Reading a nanobody interface on a PWWP domain, one variant at a time

The surface covered here combines a loop bearing methionine, lysine, glycine and phenylalanine, a neighbouring strand, and a second, lysine-rich loop. It belongs to a PWWP domain-containing protein from Pancrustacea, and the binder is a nanobody. None of these designs has been made or assayed, so every structure and binding effect is a prediction.

Target sequence: MTEGYKLGDLVWAKMKGFSPWPGRVSIPTPELKHPKKGMSVQCIYFFGTNNYAWIEEHNIKPYQEHKEQLIKSSKSAAFKEACNQIEDYIVHPEVR

Starting nanobody: QVQLQESGGGLVQAGGSLRLSCAASGSGIKLDSMGWYRQAPGKQRELVAVIFGSLTNYADSVKGRFTISRDNAKNTVYLQMDSLRPEDTAVYYCNAISYEYRPEEYWGQGTQVTVSS

Co-folded model of the target and the binder:
């Protein structure tokens, strides 16, 4: 069913209209609904914005494998802050 | 079940301004992302602006001239278009996306904006 993503995995997640964004596979918050059986989605926590969303697996890529290319996807201050947050998280992991 | 209704389009002279509105109705579903796309005759639909929470993004061609904003109480997204140019002529479509359990995308029917030289 899933393609190997696990809770806590660091990823790039694509939302329409934005560059691929640094995130983490997470359990859903109580406000989110549970996906229907058979859906290929992962709940993603987005660094920088602190939002959660269900993202289709084909719009997700492993963080480290794609970092060299994708960290250059945007020059916006918000994107740079999000990238700083995931890099800091890698060095100083904390429970969220 | 979600319906998006655009308004505010019309004819305006180059250098002028228009404000587009898009009201969402007909559902209790949470709309996480809202935005505007446009399509000129014979061209592909392209992003103009998108808003998701506090995060915004604009096409390079409209930066500094267009501003997207959202009124959560009215469930409405706006596009303030200033310093309009003839190349801004297009049908403008409202877009919204729910990420509540998987991405679900909604489109309005579009509103014509025509900028005369």
């Amino acid at each position: 069913m899933t393609e190997g993503y696990k809770l806590g995995d660091l990823v790039w997640a694509k939302m329409k209209g934005f560059s691929p964004w640094p995130g983490r596979v997470s359990i859903p918050t109580p406000e989110l609904k549970h996906p229907k059986k058979g859906m290929s989605v992962q709940c993603i926590y987005f660094f920088g914005t602190n939002n959660y969303a269900w993202i289709e697996e084909h719009n997700i890529k492993p963080y480290q494998e794609h970092k060299e290319q994708l960290i250059k996807s945007s020059k916006s201050a918000a994107f740079k802050e999000a990238c700083n947050q995931i890099e800091d998280y890698i060095v100083h992991p904390e429970v969220r | 079940q979600v319906q998006l209704q655009e308004s505010g389009g019309g004819l305006v002279q180059a250098g002028g301004s228009l404000r587009l509105s898009c009201a969402a109705s007909g559902s209790g579903i949470k709309l996480d992302s809202m935005g505007w796309y446009r399509q000129a005759p014979g061209k592909q639909r392209e992003l103009v602006a998108v808003i998701f929470g506090s995060l915004t993004n604009y096409a390079d061609s409209v930066k500094g001239r267009f501003t997207i904003s959202r009124d959560n109480a009215k469930n409405t997204v706006y596009l303030q278009m200033d310093s309009l140019r003839p190349e801004d002529t297009a049908v403008y479509y409202c877009n919204a996306i729910s990420y509540e359990y998987r991405p679900e995308e909604y489109w309005g029917q579009g509103t014509q904006v025509t900028v005369s030289s």

Residues are numbered sequentially along each chain, not by an antibody scheme. Substitutions are always in the nanobody, and each variant is built on and compared with the running best, initially the starting design.

1. What does N57Y do in CDR2, where Asn57 hydrogen-bonds to the backbone of target Gly17 and rests against Phe18? Result: Predicted binding is much weaker, with no reliable pose. A tyrosine ring probably cannot reproduce the short amide's close approach to the backbone.

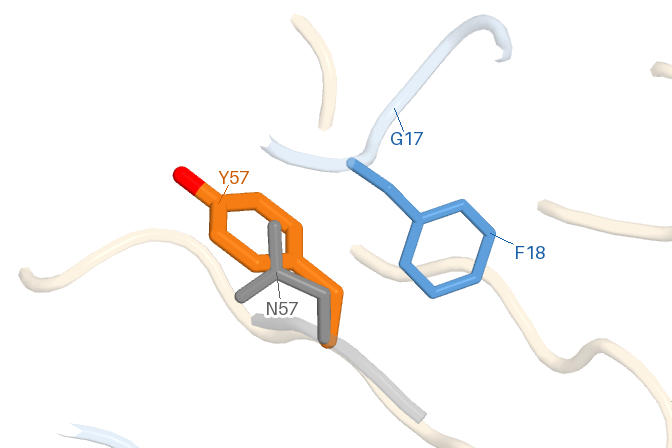
N57Y overlaid on the earlier pose near target Gly17 and Phe18, with the old side chain gray, the new one orange and target residues blue. The close-ups each come from a single predicted structure, whose polar contacts are dashed; the discussion ignores those that don't recur across predictions.

2. Binder Phe52 touches target Met15, Phe18 and Asn51, while binder Leu55 touches Phe18, Trp21 and Thr49. What follows from F52G/L55F? Result: The pair is predicted to weaken binding sharply, leaving the placement uncertain. Glycine may leave a hole over this largely nonpolar patch, or phenylalanine may crowd it.

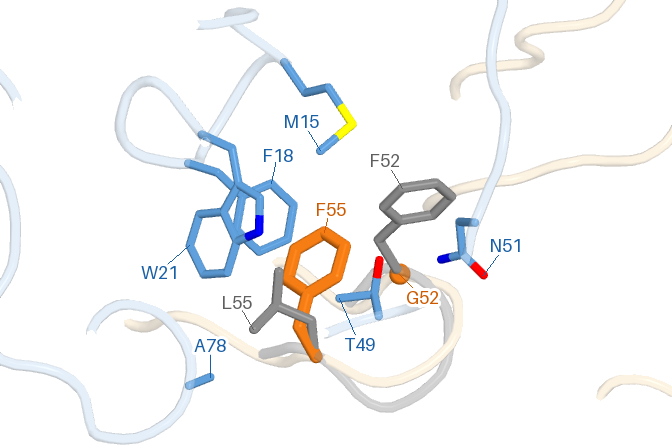
F52G/L55F overlaid on the earlier pose near target Met15, Phe18 and Trp21.

3. How does I51N/N57G fare, given that binder Ile51 only grazes target Phe18 and Asn57 bonds to the Gly17 backbone? Result: Predicted binding is greatly reduced, and no dependable pose emerges. Glycine has no amide side chain to offer, which fits variant 1, although a polar residue at 51 could also unsettle CDR2.

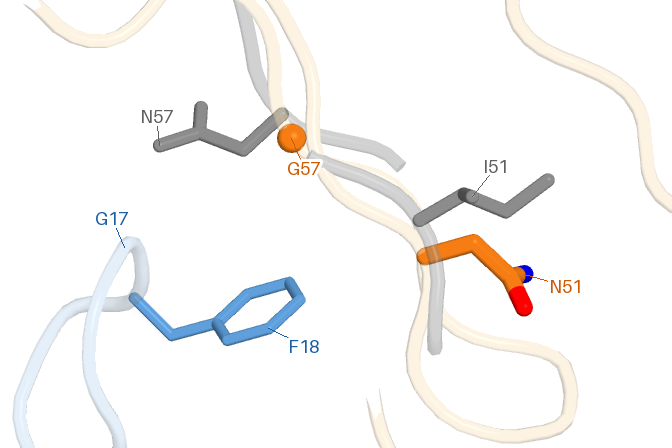
I51N/N57G beside target Gly17 and Phe18.

4. In CDR3, Asn95 brushes target Lys16 and Ile97 packs against it. What happens with N95E/I97Y? Result: Predicted binding is weaker. Glu95 forms a salt bridge with Lys16, Tyr97 packs on it, and binder Tyr99 gains a hydrogen bond to its backbone. However, binder Tyr37 loses Lys16, the backbone bonds from Tyr99 to target Trp54 and Glu100 to target Lys33 disappear, and binder Arg102 nears the like-charged Lys36. The loop seems to shift at a cost the salt bridge cannot repay.

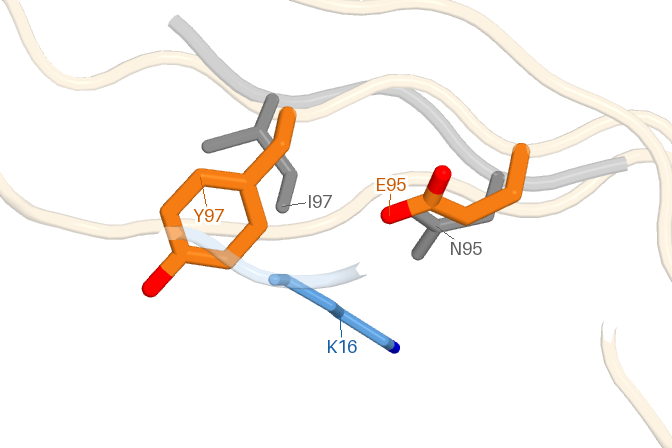
N95E/I97Y around target Lys16.

5. What if F52T alone replaces the ring lying on target Met15, Phe18 and Asn51? Result: Predicted binding falls steeply, and the model cannot place the nanobody with confidence. Threonine is probably too short and polar to cover the methionine and phenylalanine.

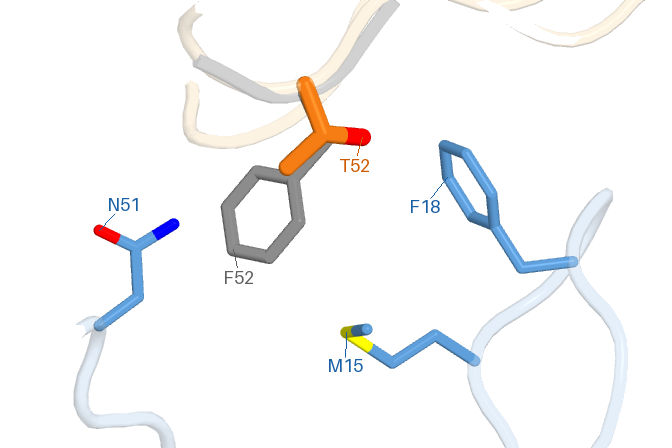
F52T overlaid on the earlier pose near target Met15, Phe18 and Asn51.

6. Binder Thr56 scarcely reaches target Phe18, and Tyr101 lies against Lys33 and Met39. Where does T56Y/Y101M lead? Result: Predicted binding is essentially unchanged, so the running best stays. Tyr56 remains marginal, while Met101 settles on target His34 and Pro35. Both positions appear to have some freedom.

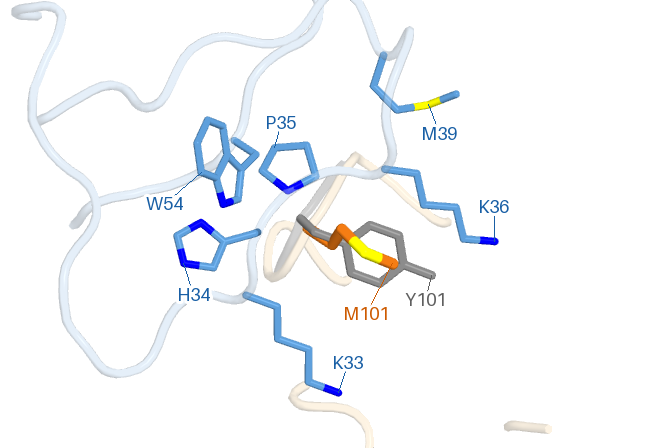
Y101M among target Lys33, His34, Pro35 and Met39.

7. What comes of Y99M/Y101L? Binder Tyr99 packs on target Met15, Ala53 and Ile55 and pairs backbones with Trp54, while Tyr101 touches Lys33 and Met39. Result: Predicted binding is reduced. Met99 keeps the backbone bond but loses Ile55, Leu101 packs only on Lys33, and binder Glu100 loses its backbone bond to Lys33. A flexible methionine may fill this site less well than a ring.

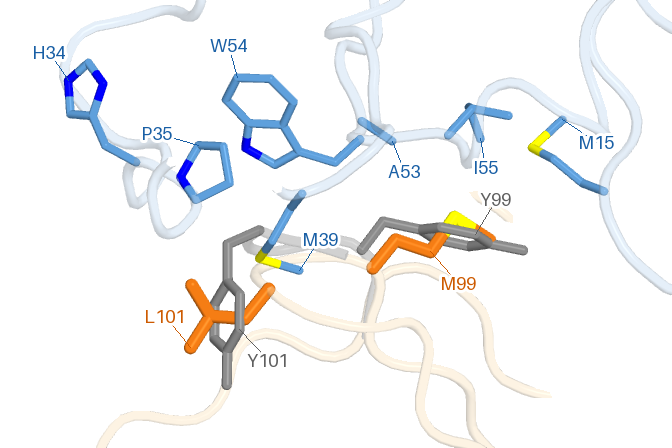
Y99M/Y101L near target Met15, Met39, Ala53, Trp54 and Ile55.

8. And E100S/Y101L? Binder Glu100 packs on target Lys33 and uses its backbone to hydrogen-bond with Lys33 and Trp54, while Tyr101 again starts on Lys33 and Met39. Result: Predicted binding is about the same, and the pair is not kept. Ser100 only skims Trp54, and Leu101 packs on Lys33 and Pro35. The listed bonds at 100 thus seem dispensable here, and since Leu101 is tolerated, Y99M becomes the likelier cause of the drop in variant 7.

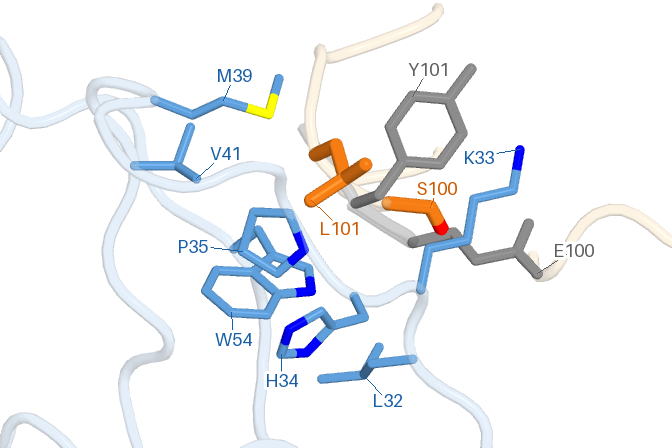
E100S/Y101L near target Lys33, Pro35 and Trp54.

9. What does F52L make of the ring's contacts with target Met15, Phe18 and Asn51? Result: Predicted binding is improved, and this becomes the running best. Leu52 keeps Met15 and Phe18 but gives up Asn51, while binder Tyr99 gains a hydrogen bond to the backbone of target Lys16. Leucine plausibly supplies the nonpolar cover that glycine and threonine lack, yet seats more easily than phenylalanine.

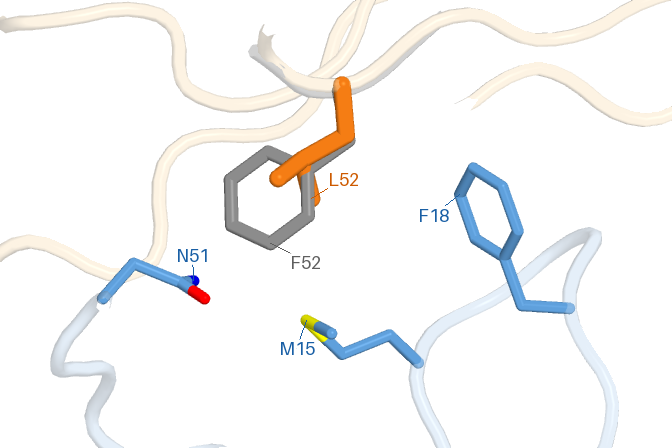
F52L beside target Met15, Phe18 and Asn51.

10. Binder Ile97 lies on target Lys16, and Glu100 engages Lys33 and Trp54. What is the effect of I97V/E100T? Result: The pair is predicted to strengthen binding, and both substitutions join Leu52 in the running best. Val97 still touches Lys16, as binder Asn95 and Trp107 now do, and Thr100 keeps both hydrogen bonds. A smaller residue at 97 may let its neighbours close around the lysine, but the credit cannot be divided.

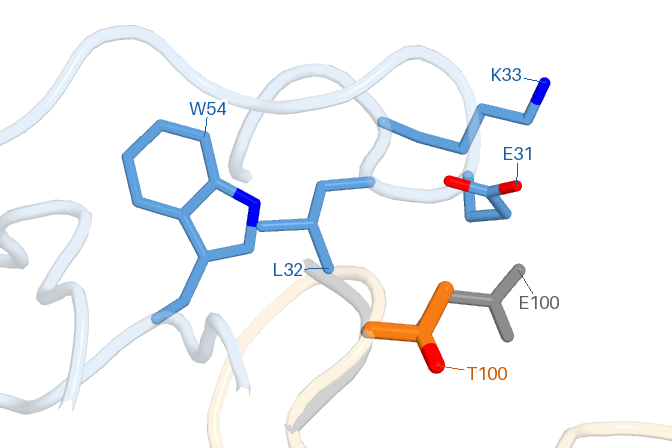
E100T near target Leu32, Lys33 and Trp54.

11. How about L55Y/Y101T, with binder Leu55 now on target Phe18 and Trp21, and Tyr101 on Lys33? Result: Predicted binding is far weaker, and no convincing pose is found. Position 101 has accepted other side chains, so suspicion falls on the tyrosine, which may fit poorly against the two target rings.

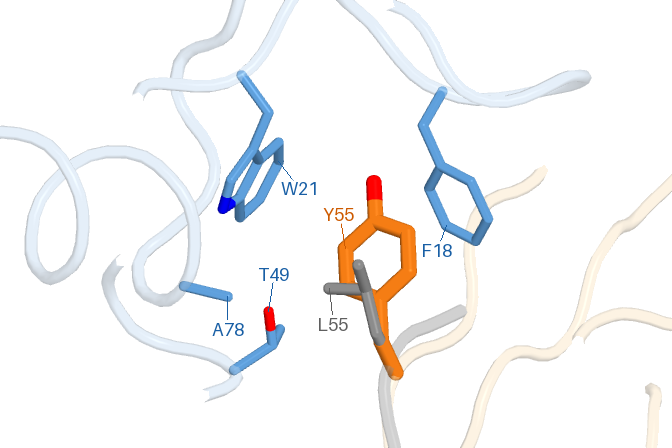
L55Y overlaid on the earlier pose near target Phe18, Trp21 and Thr49.

12. Binder Leu52 covers target Met15 and Phe18, and Arg102 touches Met39. What does L52F/R102P bring? Result: Predicted binding is strongly reduced. Phe52 adds target Phe46 and Asn51, Pro102 moves to Lys36, and binder Tyr101 gains Pro35. Meanwhile binder Asn95 loses Lys16 and Thr100 loses its backbone bond to Lys33. Undoing variant 9 probably costs something despite the broader contact, and proline may also bend CDR3.

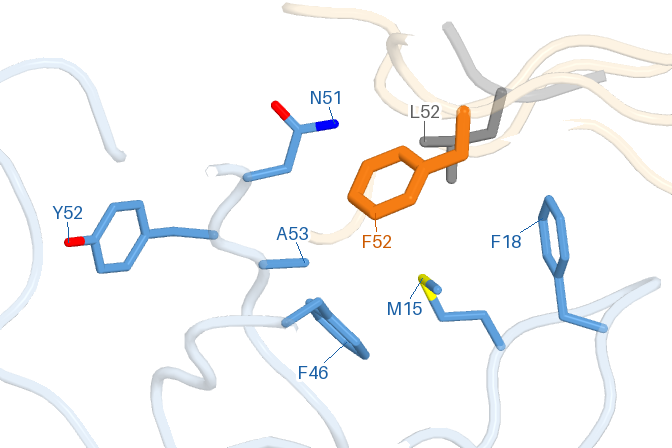
L52F near target Met15, Phe18, Phe46 and Asn51.

13. What changes with Y101E/R102H, where binder Tyr101 meets target Lys33 and Arg102 meets Met39? Result: Predicted binding is stronger, and both substitutions enter the running best. Glu101 and His102 keep the same partners, so contacts do not explain the gain. Adding an acid and removing an arginine may suit this lysine-rich loop, though no new salt bridge appears.

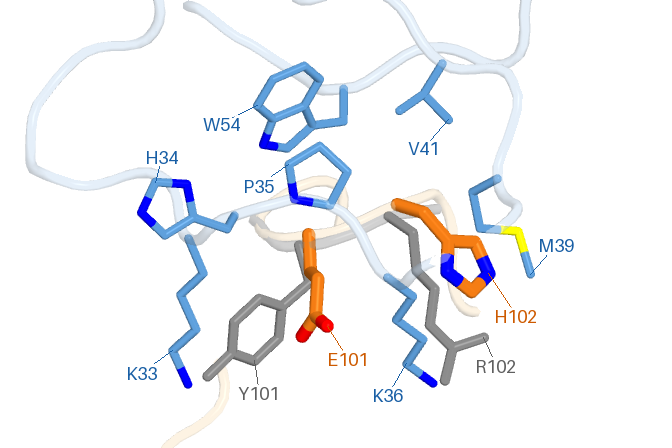
Y101E/R102H near target Lys33, Lys36 and Met39.

14. Binder Ile51 lightly touches target Phe18, and Leu55 sits on Phe18, Trp21 and Thr49. How does I51V/L55R compare? Result: The pair is predicted to weaken binding greatly. Both new residues keep the old partners, so the contacts offer no explanation. One possibility is that arginine's charge is costly to shield from water here.

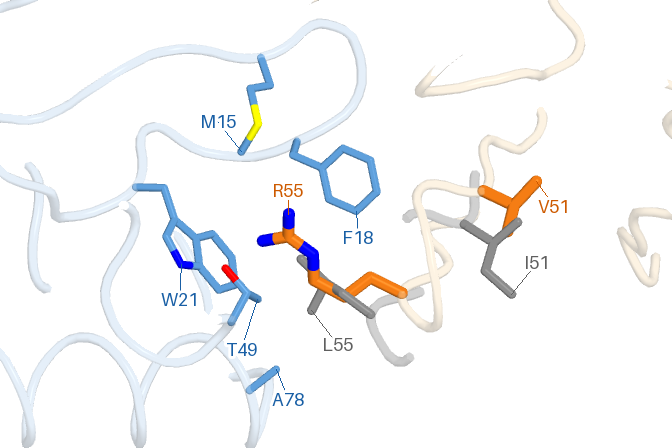
I51V/L55R near target Phe18, Trp21 and Thr49.

15. What about I51G/Y99E? Binder Ile51 is at the edge of target Phe18, while Tyr99 packs on Met15, Ala53 and Ile55 and bonds to the backbones of Lys16 and Trp54. Result: Predicted binding is much reduced, without a trustworthy pose. Glutamate would put charge on a nonpolar surface, and glycine may loosen CDR2.

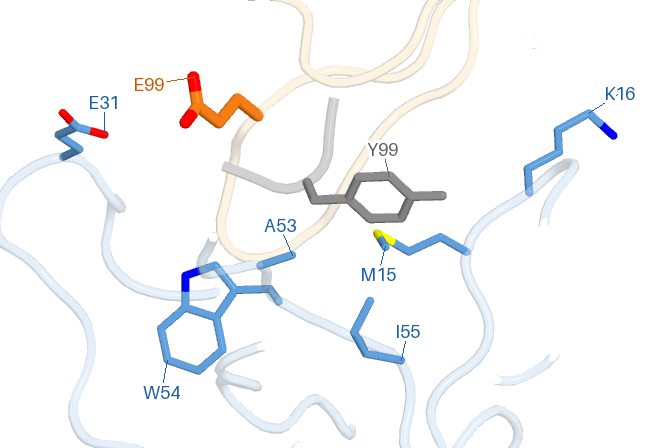
Y99E overlaid on the earlier pose near target Met15, Lys16, Ala53, Trp54 and Ile55.

16. Where does L55K/V97I take the design, with binder Leu55 on target Phe18, Trp21 and Thr49, and Val97 on Lys16? Result: Predicted binding drops heavily, and the pose is unresolved. Earlier designs dock with Ile97, so lysine is the likelier culprit, echoing the arginine of variant 14.

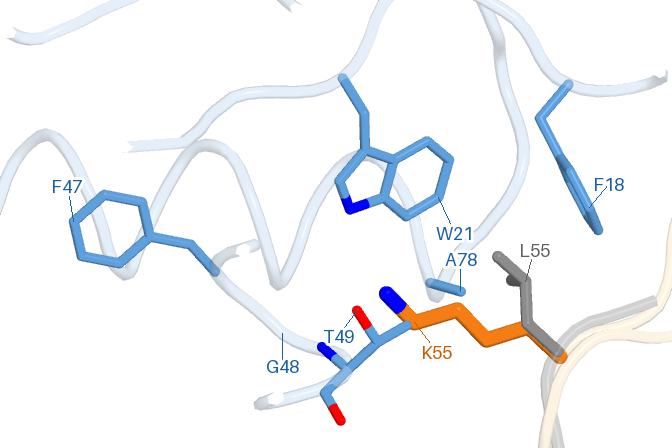
L55K overlaid on the earlier pose near target Phe18, Trp21 and Thr49.

17. What does L55V/Y99P do, when binder Leu55 covers target Phe18, Trp21 and Thr49, and Tyr99 spans Met15, Ala53 and Ile55 while bonding to Lys16 and Trp54? Result: Predicted binding is far weaker, with no credible placement. Valine may fall short of the rings, and proline lacks both tyrosine's side chain and a backbone NH for strand pairing.

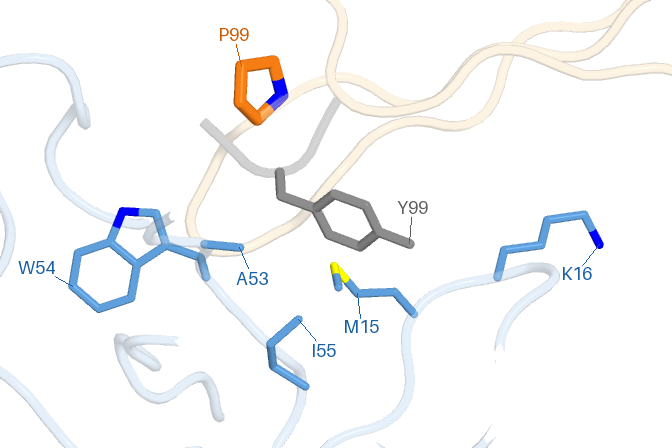
L55V/Y99P is shown only at Y99P, overlaid on the earlier pose near target Met15, Ala53, Trp54 and Ile55.

The best design overall is variant 13, carrying F52L/I97V/E100T/Y101E/R102H. Its interface is confidently modelled, and its predicted binding is much stronger than that of the start.

Final nanobody: QVQLQESGGGLVQAGGSLRLSCAASGSGIKLDSMGWYRQAPGKQRELVAVILGSLTNYADSVKGRFTISRDNAKNTVYLQMDSLRPEDTAVYYCNAVSYTEHPEEYWGQGTQVTVSS

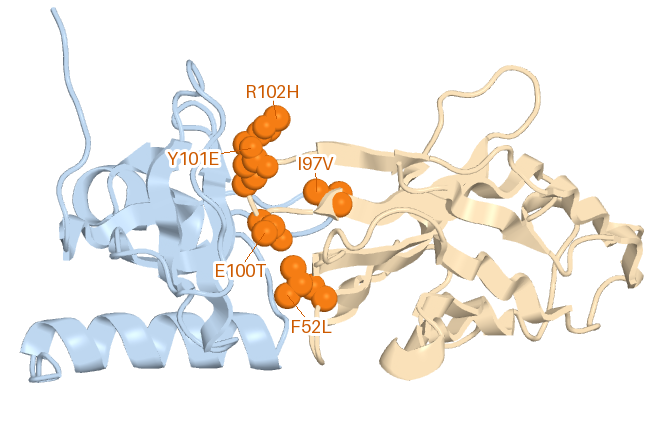
The final complex, with the target pale blue, the binder pale orange and the changed side chains as orange spheres.

What, then, does this target want? Around its Met15, Phe18 and Trp21, the predictions favor medium-sized nonpolar side chains from CDR2. Leucine at binder position 52 outperforms both phenylalanine and threonine. Every variant replacing Leu55, whether with a ring, a positive charge or valine, fares much worse, although each carries a second substitution. The same holds for replacements of Ile51. Asn57 is best kept for its bond to the target's Gly17 backbone.

In CDR3, the predictions favor Tyr99, which covers target Met15, Ala53 and Ile55 and pairs with the Trp54 backbone. Target Lys16 is cradled by binder Tyr37, Asn95, Val97 and Trp107, with a salt bridge from Glu105, and adding an acid and a ring together there is unfavorable. Positions 100 and 101 are more permissive, and the favored run of Thr100, Glu101 and His102 brings no arginine or lysine to the target's basic loop. The models argue against shrinking 52 to glycine or threonine, putting charge on the nonpolar patches, and placing proline at 99 or 102, though the last two lessons rest on paired substitutions.